# Reshaping a nanobody against a haloacid dehalogenase

The target is (S)-2-haloacid dehalogenase 4A from Micromonosporaceae: MPRPVIFDLFHTLVPGGDPERDRVVGEMALMVGVEPAALVDAYHATWRDRMTGWDAAETVSILARRLGGTPTEEQVTRAAAHRRELARRLLSGVPPETVAMLDALRADGHPIGLVSNATAETAEAWPSTDLARRFDVAVFSSDVGLAKPDPAIYRLAAERLGVTPADCVFVGDGADGELAGAAAVGMTVVRTTEHNDSDPAWVGRALTALGELPALLREPISG

The starting binder is a nanobody (VHH): EVQLVESGGRLVRTGGSLRLSCAASGSLRNIRRFGWFRQAPGKEREVVALILLITGFTWHADFVKGRFTISRDNAKNTVYLQMNSLKPEDTAVYYCAARRPGSSEKYWGQGTQVTVSS

Modelled complex:
């Protein structure tokens, strides 16, 4: 039986875009009349709220007010739209070889899931992407209020795929302690370094190119 | 059709308590996110409290922390805002808002007036 495969999204399937994110937040600060570096710092400091509780507009409104601003609803809407456009751009940057890899896994009969610590604007943009068509299940932290490495988000993804965690292979670059989280629920872990390496101390199977994954999975991983 | 109906707004004295209700109908039964917002005279509408129904996650703005509590009753398809230790600066129209999965569009109720007198 082909093993279910669960992927992380950013730095795994698509590049991360971290410098562009900071630049866009700086531009949003100008739209709402607050100091750009301060808003960038506030965004970094509030990752947990942004990936679980706040949507794009709420984030802008809350953080601008914390910085002493009084943005109008129009200013908040414009800034949030700017952030949503960024999310769409980042998701459009899928390498053709990543798509080919996913198609090969589907041809081999692997169930495919996604587990992503991501903001609401990423979850909103996901269904319209070609990438989403390759996935049987996608779980975003912002949709469910759970985040990696909490065991609950991995178990939720396995449940939605109709499988047990022990049958799953988790593939990620290691951000947010995700590799240890997956291992703790019994998933087999494959670390990727193709786009980034967020957990270089992880001991176990690693790939430098995701295109190698279909061939890897045709071999016994644990044996 | 999606409809949100707020109720419970009225005149109360400083230090008093009030419970606002937001009843959701139609396709809102699958709504994952609700919030209470308020708009004071001459000010922009601001977020007061948020709830994510699937996990029970809640968030409250600092200016109401310890005084207001968002909660839910899934059996009645209703979200509440318990407001204690009310102050004159809490005077505002209070709005319930909801967002469907996968959409940035918010659905708003008509609002309910809360007035806090000395």
């Amino acid at each position: 039986m082909p093993r279910p495969v669960i992927f992380d999204l950013f730095h795994t399937l698509v590049p991360g875009g971290d410098p562009e994110r900071d630049r866009v937040v700086g531009e949003m600060a100008l739209m709402v009349g607050v100091e750009p570096a301060a808003l960038v710092d506030a965004y970094h400091a509030t990752w947990r709220d942004r990936m679980t509780g706040w949507d794009a507009a709420e984030t802008v409104s809350i953080l601008a007010r914390r910085l002493g601003g009084t943005p109008t609803e129009e200013q908040v809407t414009r800034a949030a739209a700017h952030r949503r456009e960024l999310a769409r751009r980042l998701l459009s940057g899928v390498p053709p070889e990543t798509v080919a890899m996913l198609d090969a896994l589907r041809a081999d009969g692997h169930p495919i899931g996604l587990v992503s610590n991501a903001t609401a604007e990423t979850a909103e943009a996901w269904p319209s992407t070609d990438l989403a068509r390759r996935f049987d299940v996608a779980v975003f932290s912002s949709d469910v209020g759970l985040a990696k490495p909490d065991p609950a988000i991995y178990r939720l993804a396995a449940e939605r795929l109709g499988v047990t965690p022990a049958d799953c292979v988790f593939v990620g670059d290691g951000a947010d302690g995700e590799l240890a989280g997956a291992a703790a629920v019994g998933m087999t872990v494959v670390r990727t370094t193709e786009h980034n390496d967020s957990d270089p101390a992880w001991v176990g199977r690693a790939l430098t190119a995701l295109g190698e994954l279909p061939a890897l999975l045709r071999e016994p991983i644990s044996g | 059709e999606v409809q949100l109906v707020e109720s419970g707004g009225r005149l109360v004295r400083t230090g008093g308590s009030l419970r606002l209700s937001c009843a959701a109908s139609g396709s809102l039964r699958n709504i994952r996110r609700f919030g209470w917002f308020r708009q004071a005279p001459g000010k922009e509408r601001e977020v007061v409290a948020l709830i994510l129904l699937i996990t029970g996650f809640t968030w409250h703005a600092d200016f109401v922390k310890g005084r207001f509590t968002i909660s839910r009753d899934n059996a009645k398809n209703t979200v509440y805002l318990q407001m204690n230790s009310l102050k004159p600066e809490d005077t505002a129209v209070y709005y319930c808002a909801a967002r469907r999965p996968g959409s940035s569009e918010k659905y708003w109720g008509q609002g309910t007036q809360v007035t806090v007198s000395s």

Residues are numbered sequentially along each chain, not by an antibody scheme. Every structure and binding effect described here is predicted by computation, not measured.

At the starting site, binder R33, R99 and K106 form salt bridges to an acidic patch, target D55 and E58. CDR2 rests against target G53, W54, I62, V144 and L146, while the framework reaches target R65 and E73. Each step makes replacements in the best binder so far, the parent.

## 1. F57R

Problem: What happens when F57R puts a charge in place of a CDR2 ring?

Solution: The variant scores above the start and becomes the parent. F57 lies against target G53, whereas arginine meets target T52 and G145. Reaching both stretches of the target may outweigh sitting near the like charge of target R48.

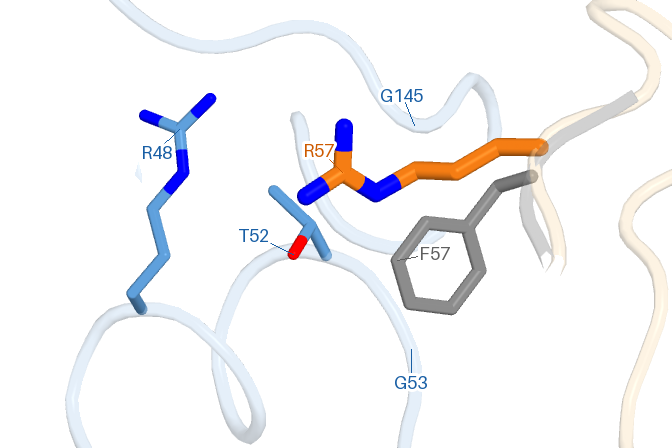
F57R, with the old side chain gray, the new one orange, and target R48, T52, G53 and G145 blue. Throughout, dashed lines are the polar contacts of just the one model drawn; some don't hold up in repeat predictions, and the text doesn't count them.

## 2. W59Y and S104E

Problem: How do W59Y in CDR2 and S104E in CDR3 fare together?

Solution: The calculation disfavors them, and the parent stays. Y59 keeps the contacts with target W54 and I62. S104 touches target R84; glutamate adds hydrogen bonds but approaches acidic target D55 and E121. Repulsion could be responsible, as could the smaller ring at 59.

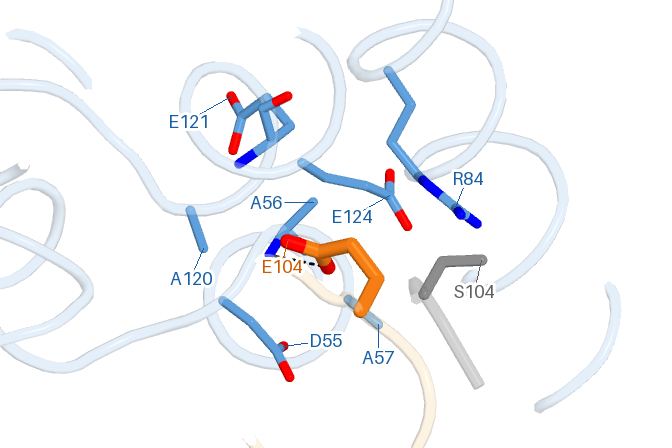
S104E among target D55, A56, R84, E121 and E124.

## 3. R57T

Problem: What follows when R57T shortens this side chain and removes its charge?

Solution: It scores below the parent, so R57 remains. Threonine loses target T52 and only grazes G145, and a salt bridge from binder D62 to target R66 disappears. Reach seems to matter more here than relieving repulsion.

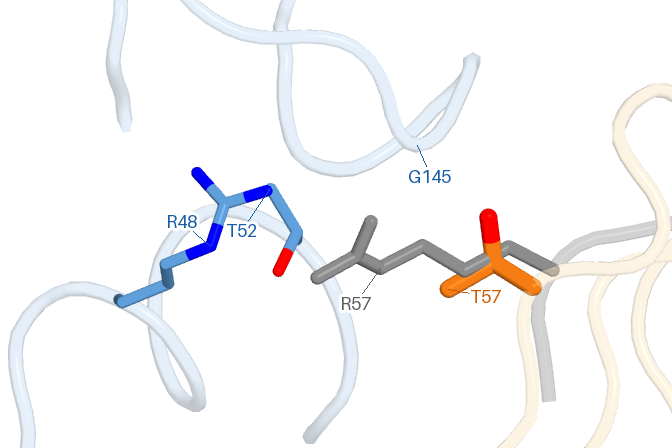
R57T beside target R48, T52 and G145.

## 4. T55M and S103K

Problem: T55M and S103K lengthen side chains in CDR2 and CDR3. What is the effect?

Solution: The pair is disfavored and dropped. Methionine still touches target L146 but lacks the hydroxyl that bonds T55 to the target V144 backbone, a possible cause. Binder D62 again loses target R66, and either residue at 103 merely brushes target E124.

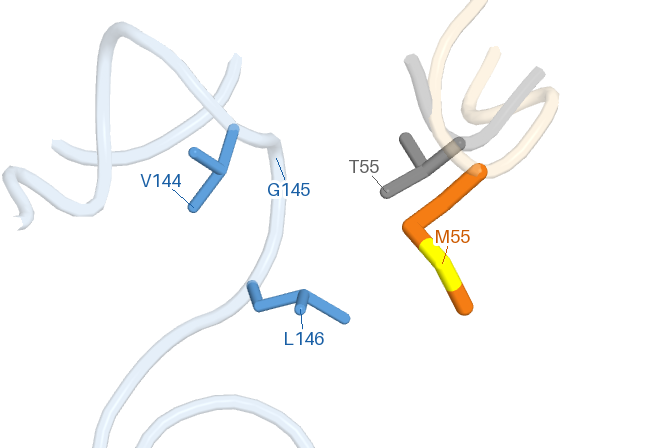
T55M beside target V144, G145 and L146.

## 5. T55R and R99Y

Problem: What if T55R adds an arginine to CDR2 while R99Y removes one from CDR3?

Solution: The design scores far below the parent, which stands. R55 trades the hydrogen bond to target V144 for a salt bridge with target D150. Y99 hardly reaches target D55 and loses the parent's salt bridge, now made with target E124. The cost cannot be assigned to either replacement alone.

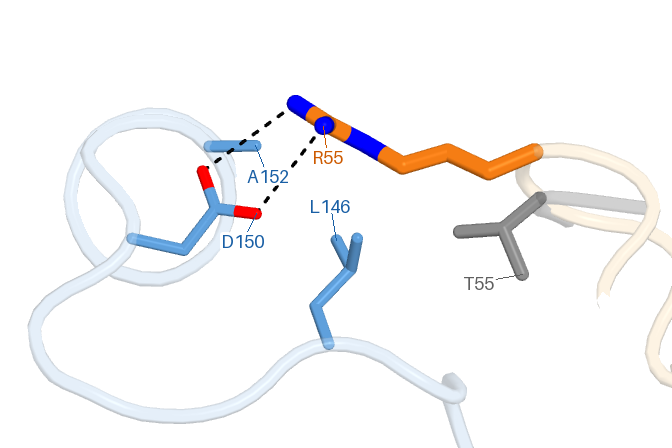
T55R near target L146, D150 and A152, with the old binder laid onto the new pose.

## 6. R32N and L52F

Problem: How do R32N in CDR1 and L52F in CDR2 compare with the parent?

Solution: They score about level with it and are not kept. N32 hydrogen-bonds to the backbone of target D143, which R32 rests against. F52 lies along target T52, G53 and D143 to G145, where leucine makes only light contact, yet the pair brings no net gain.

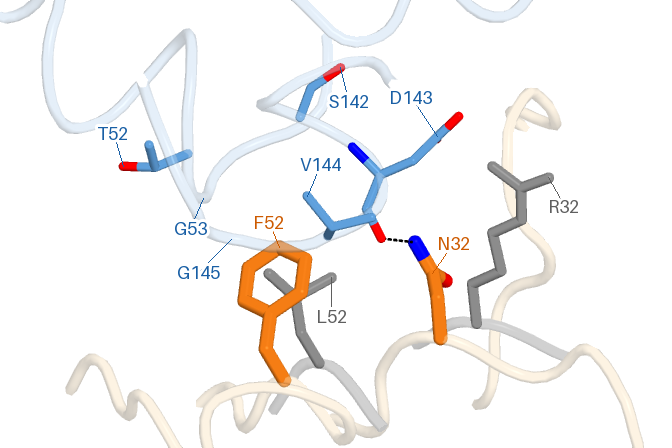
L52F and R32N with target T52, G53 and S142 to G145.

## 7. L52Q and R99V

Problem: L52Q adds a polar amide and R99V removes a charge. Where does the design land?

Solution: It scores above the parent, and both replacements carry forward. Q52 hydrogen-bonds to the target T52 backbone and touches G145, while binder R32 gains a bond to the target S142 backbone. V99 has no lasting target contact, so the lost salt bridge to target E124 appears dispensable.

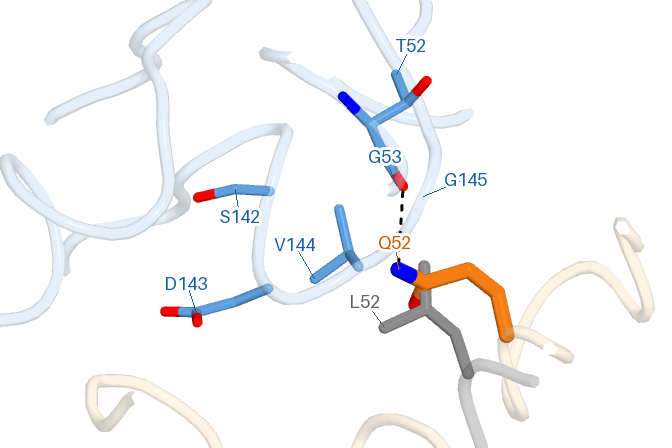
L52Q with target T52, G53 and S142 to G145.

## 8. L28I and Q52F

Problem: What comes of combining L28I in CDR1 with Q52F?

Solution: The calculation has no clear preference, so the parent stays. Neither residue at binder position 28 engages the target steadily. F52 exchanges the hydrogen bond to target T52 for broader packing, including target G53, D143 and V144, plausibly an even trade.

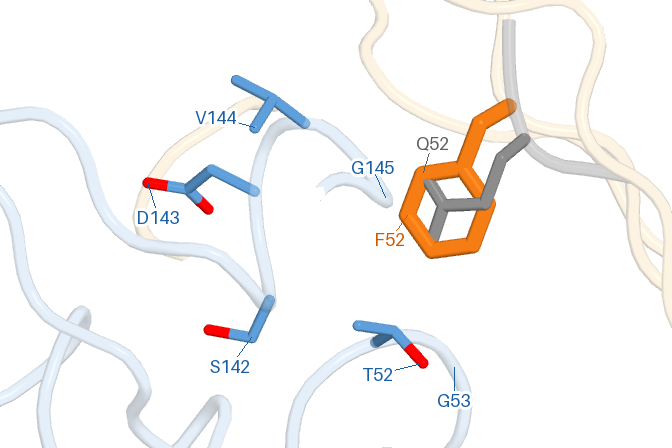
Q52F with target T52, G53 and S142 to G145.

## 9. T55V

Problem: T55V swaps a hydroxyl for a methyl group. Does it matter?

Solution: The result is essentially a tie, and T55 remains. Both residues sit against target G145 and L146. In this parent T55 already lacks its hydrogen bond to target V144, which may explain why the similarly shaped valine is tolerated.

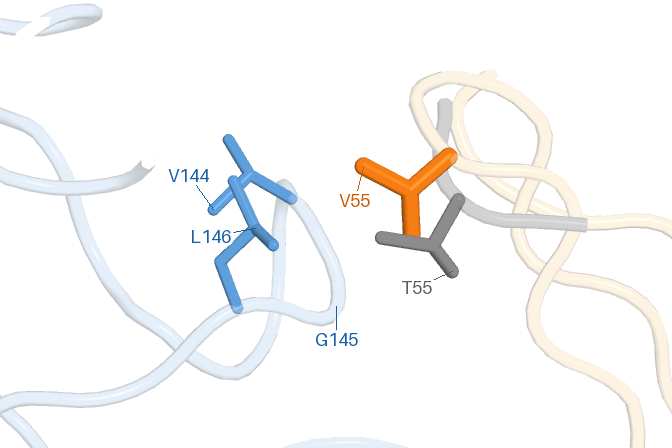
T55V beside target V144, G145 and L146.

## 10. R32N and P101R

Problem: How does R32N fare alongside P101R in CDR3?

Solution: The pair is strongly disfavored and set aside. R32 now has a salt bridge to target D143 and a hydrogen bond to the target S142 backbone; asparagine loses both, more than was at stake in step 6. R101 touches target D143 as proline does, though removing proline might also loosen the loop.

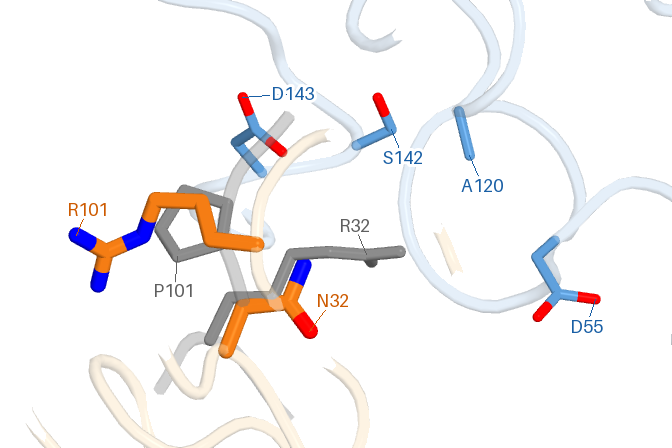
R32N and P101R with target D55, A120, S142 and D143.

## 11. T55S and G102Y

Problem: T55S trims a methyl group, and G102Y gives CDR3 a ring. What results?

Solution: The calculation favors this design, the new parent. Y102 retains glycine's backbone bond to target D143, settles against the nonpolar target residues A123, W126, P127 and F140, and hydrogen-bonds to the target A138 backbone. S55 adds bonds to the backbones of target V144 and G145. Either replacement, or both, could supply the gain.

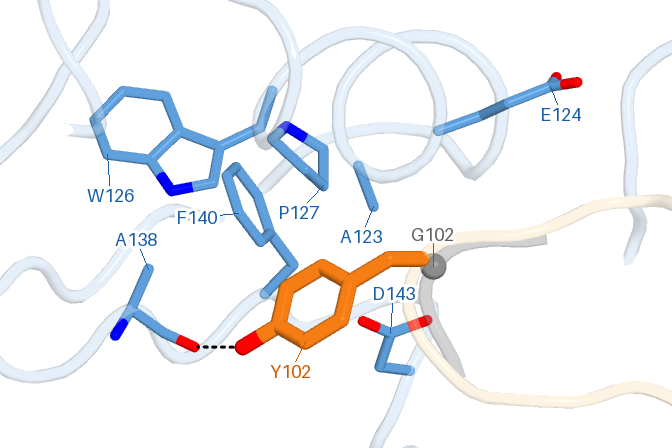
G102Y with target A123, W126, P127, A138, F140 and D143.

## 12. R33N and S103K

Problem: What if R33N takes a positive charge from CDR1 and S103K adds one to CDR3?

Solution: The variant scores far below the parent and is discarded. N33 loses the salt bridge to target E58 and the hydrogen bond to the target G53 backbone, and binder R32, L50 and R57 also lose contacts. Position 103 still only skims target E124, so R33N is the likelier cause, although it is not tested alone.

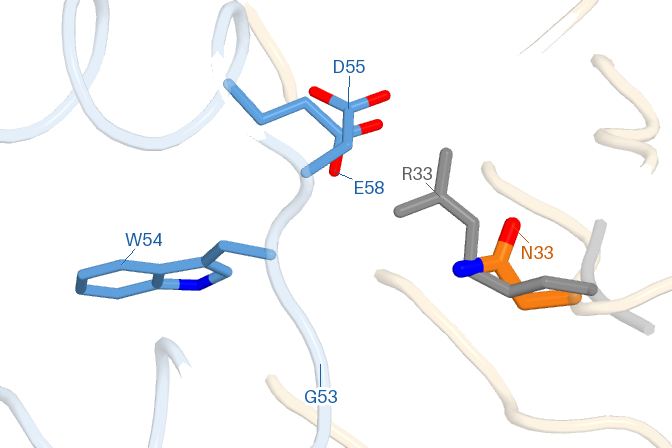
R33N with target G53, W54, D55 and E58.

## 13. S104T

Problem: What does the extra methyl group of S104T do?

Solution: The outcome is about unchanged, and S104 stays. Threonine turns faint contacts with target A120 and E124 into packing and adds hydrogen bonds to E124. The contacts do not explain why no benefit follows.

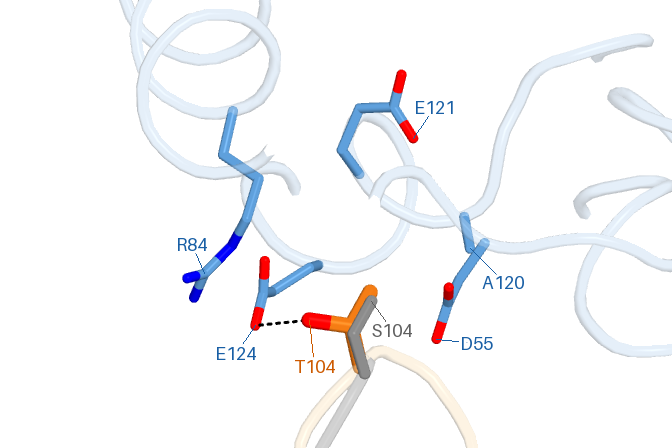
S104T with target D55, R84, A120, E121 and E124.

## 14. Q52L and Y102F

Problem: Q52L and Y102F each remove a polar group. How does the design respond?

Solution: It scores on a par with the parent, which is retained. L52 keeps touching target G145 but loses bonds to the backbones of target T52 and S142. F102 loses the bond to target A138 while preserving the ring's packing, suggesting that the ring matters more than the hydroxyl.

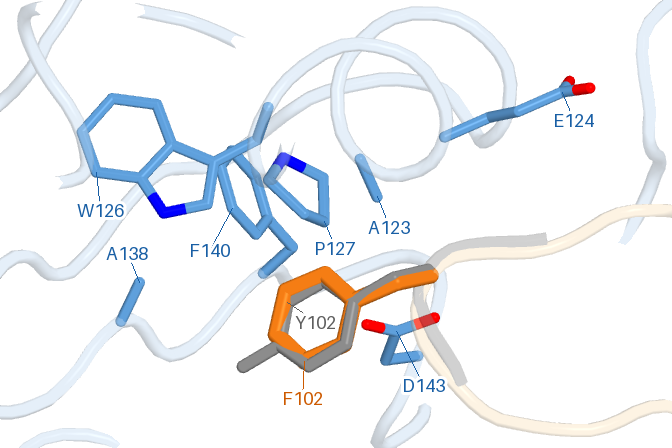
Y102F with target A123, W126, P127, A138, F140 and D143.

## The resulting design

The best design comes from step 11 and carries L52Q, T55S, F57R, R99V and G102Y. It scores far above the start, with a confidently predicted interface.

Its sequence is: EVQLVESGGRLVRTGGSLRLSCAASGSLRNIRRFGWFRQAPGKEREVVALIQLISGRTWHADFVKGRFTISRDNAKNTVYLQMNSLKPEDTAVYYCAAVRPYSSEKYWGQGTQVTVSS

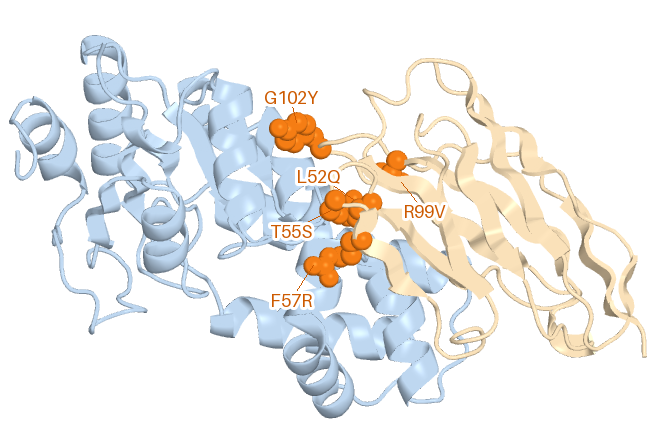
The final complex, with the target pale blue, the binder pale orange, and side chains that differ from the start as orange spheres.

## What this target wants

The predictions favor positive side chains facing the target's acids: binder R32 at target D143, R33 at target E58, and K106, never varied, at target D55 and E58. They also favor designs with an aromatic ring at binder 102 against target W126 and F140, a long arginine at 57, and a small residue at 55 beside target V144 to L146. Binder V47, L50 and W59 supply nonpolar packing around target W54 and I62. Binder position 52 tolerates glutamine, leucine or phenylalanine, and 99 needs no charge.

The calculation disfavors threonine at binder 57. Less certainly, because the replacements come in pairs, it disfavors long side chains at 55, glutamate at 104, and losing the salt bridges of R32 or R33. Added contacts alone do not ensure better predicted binding.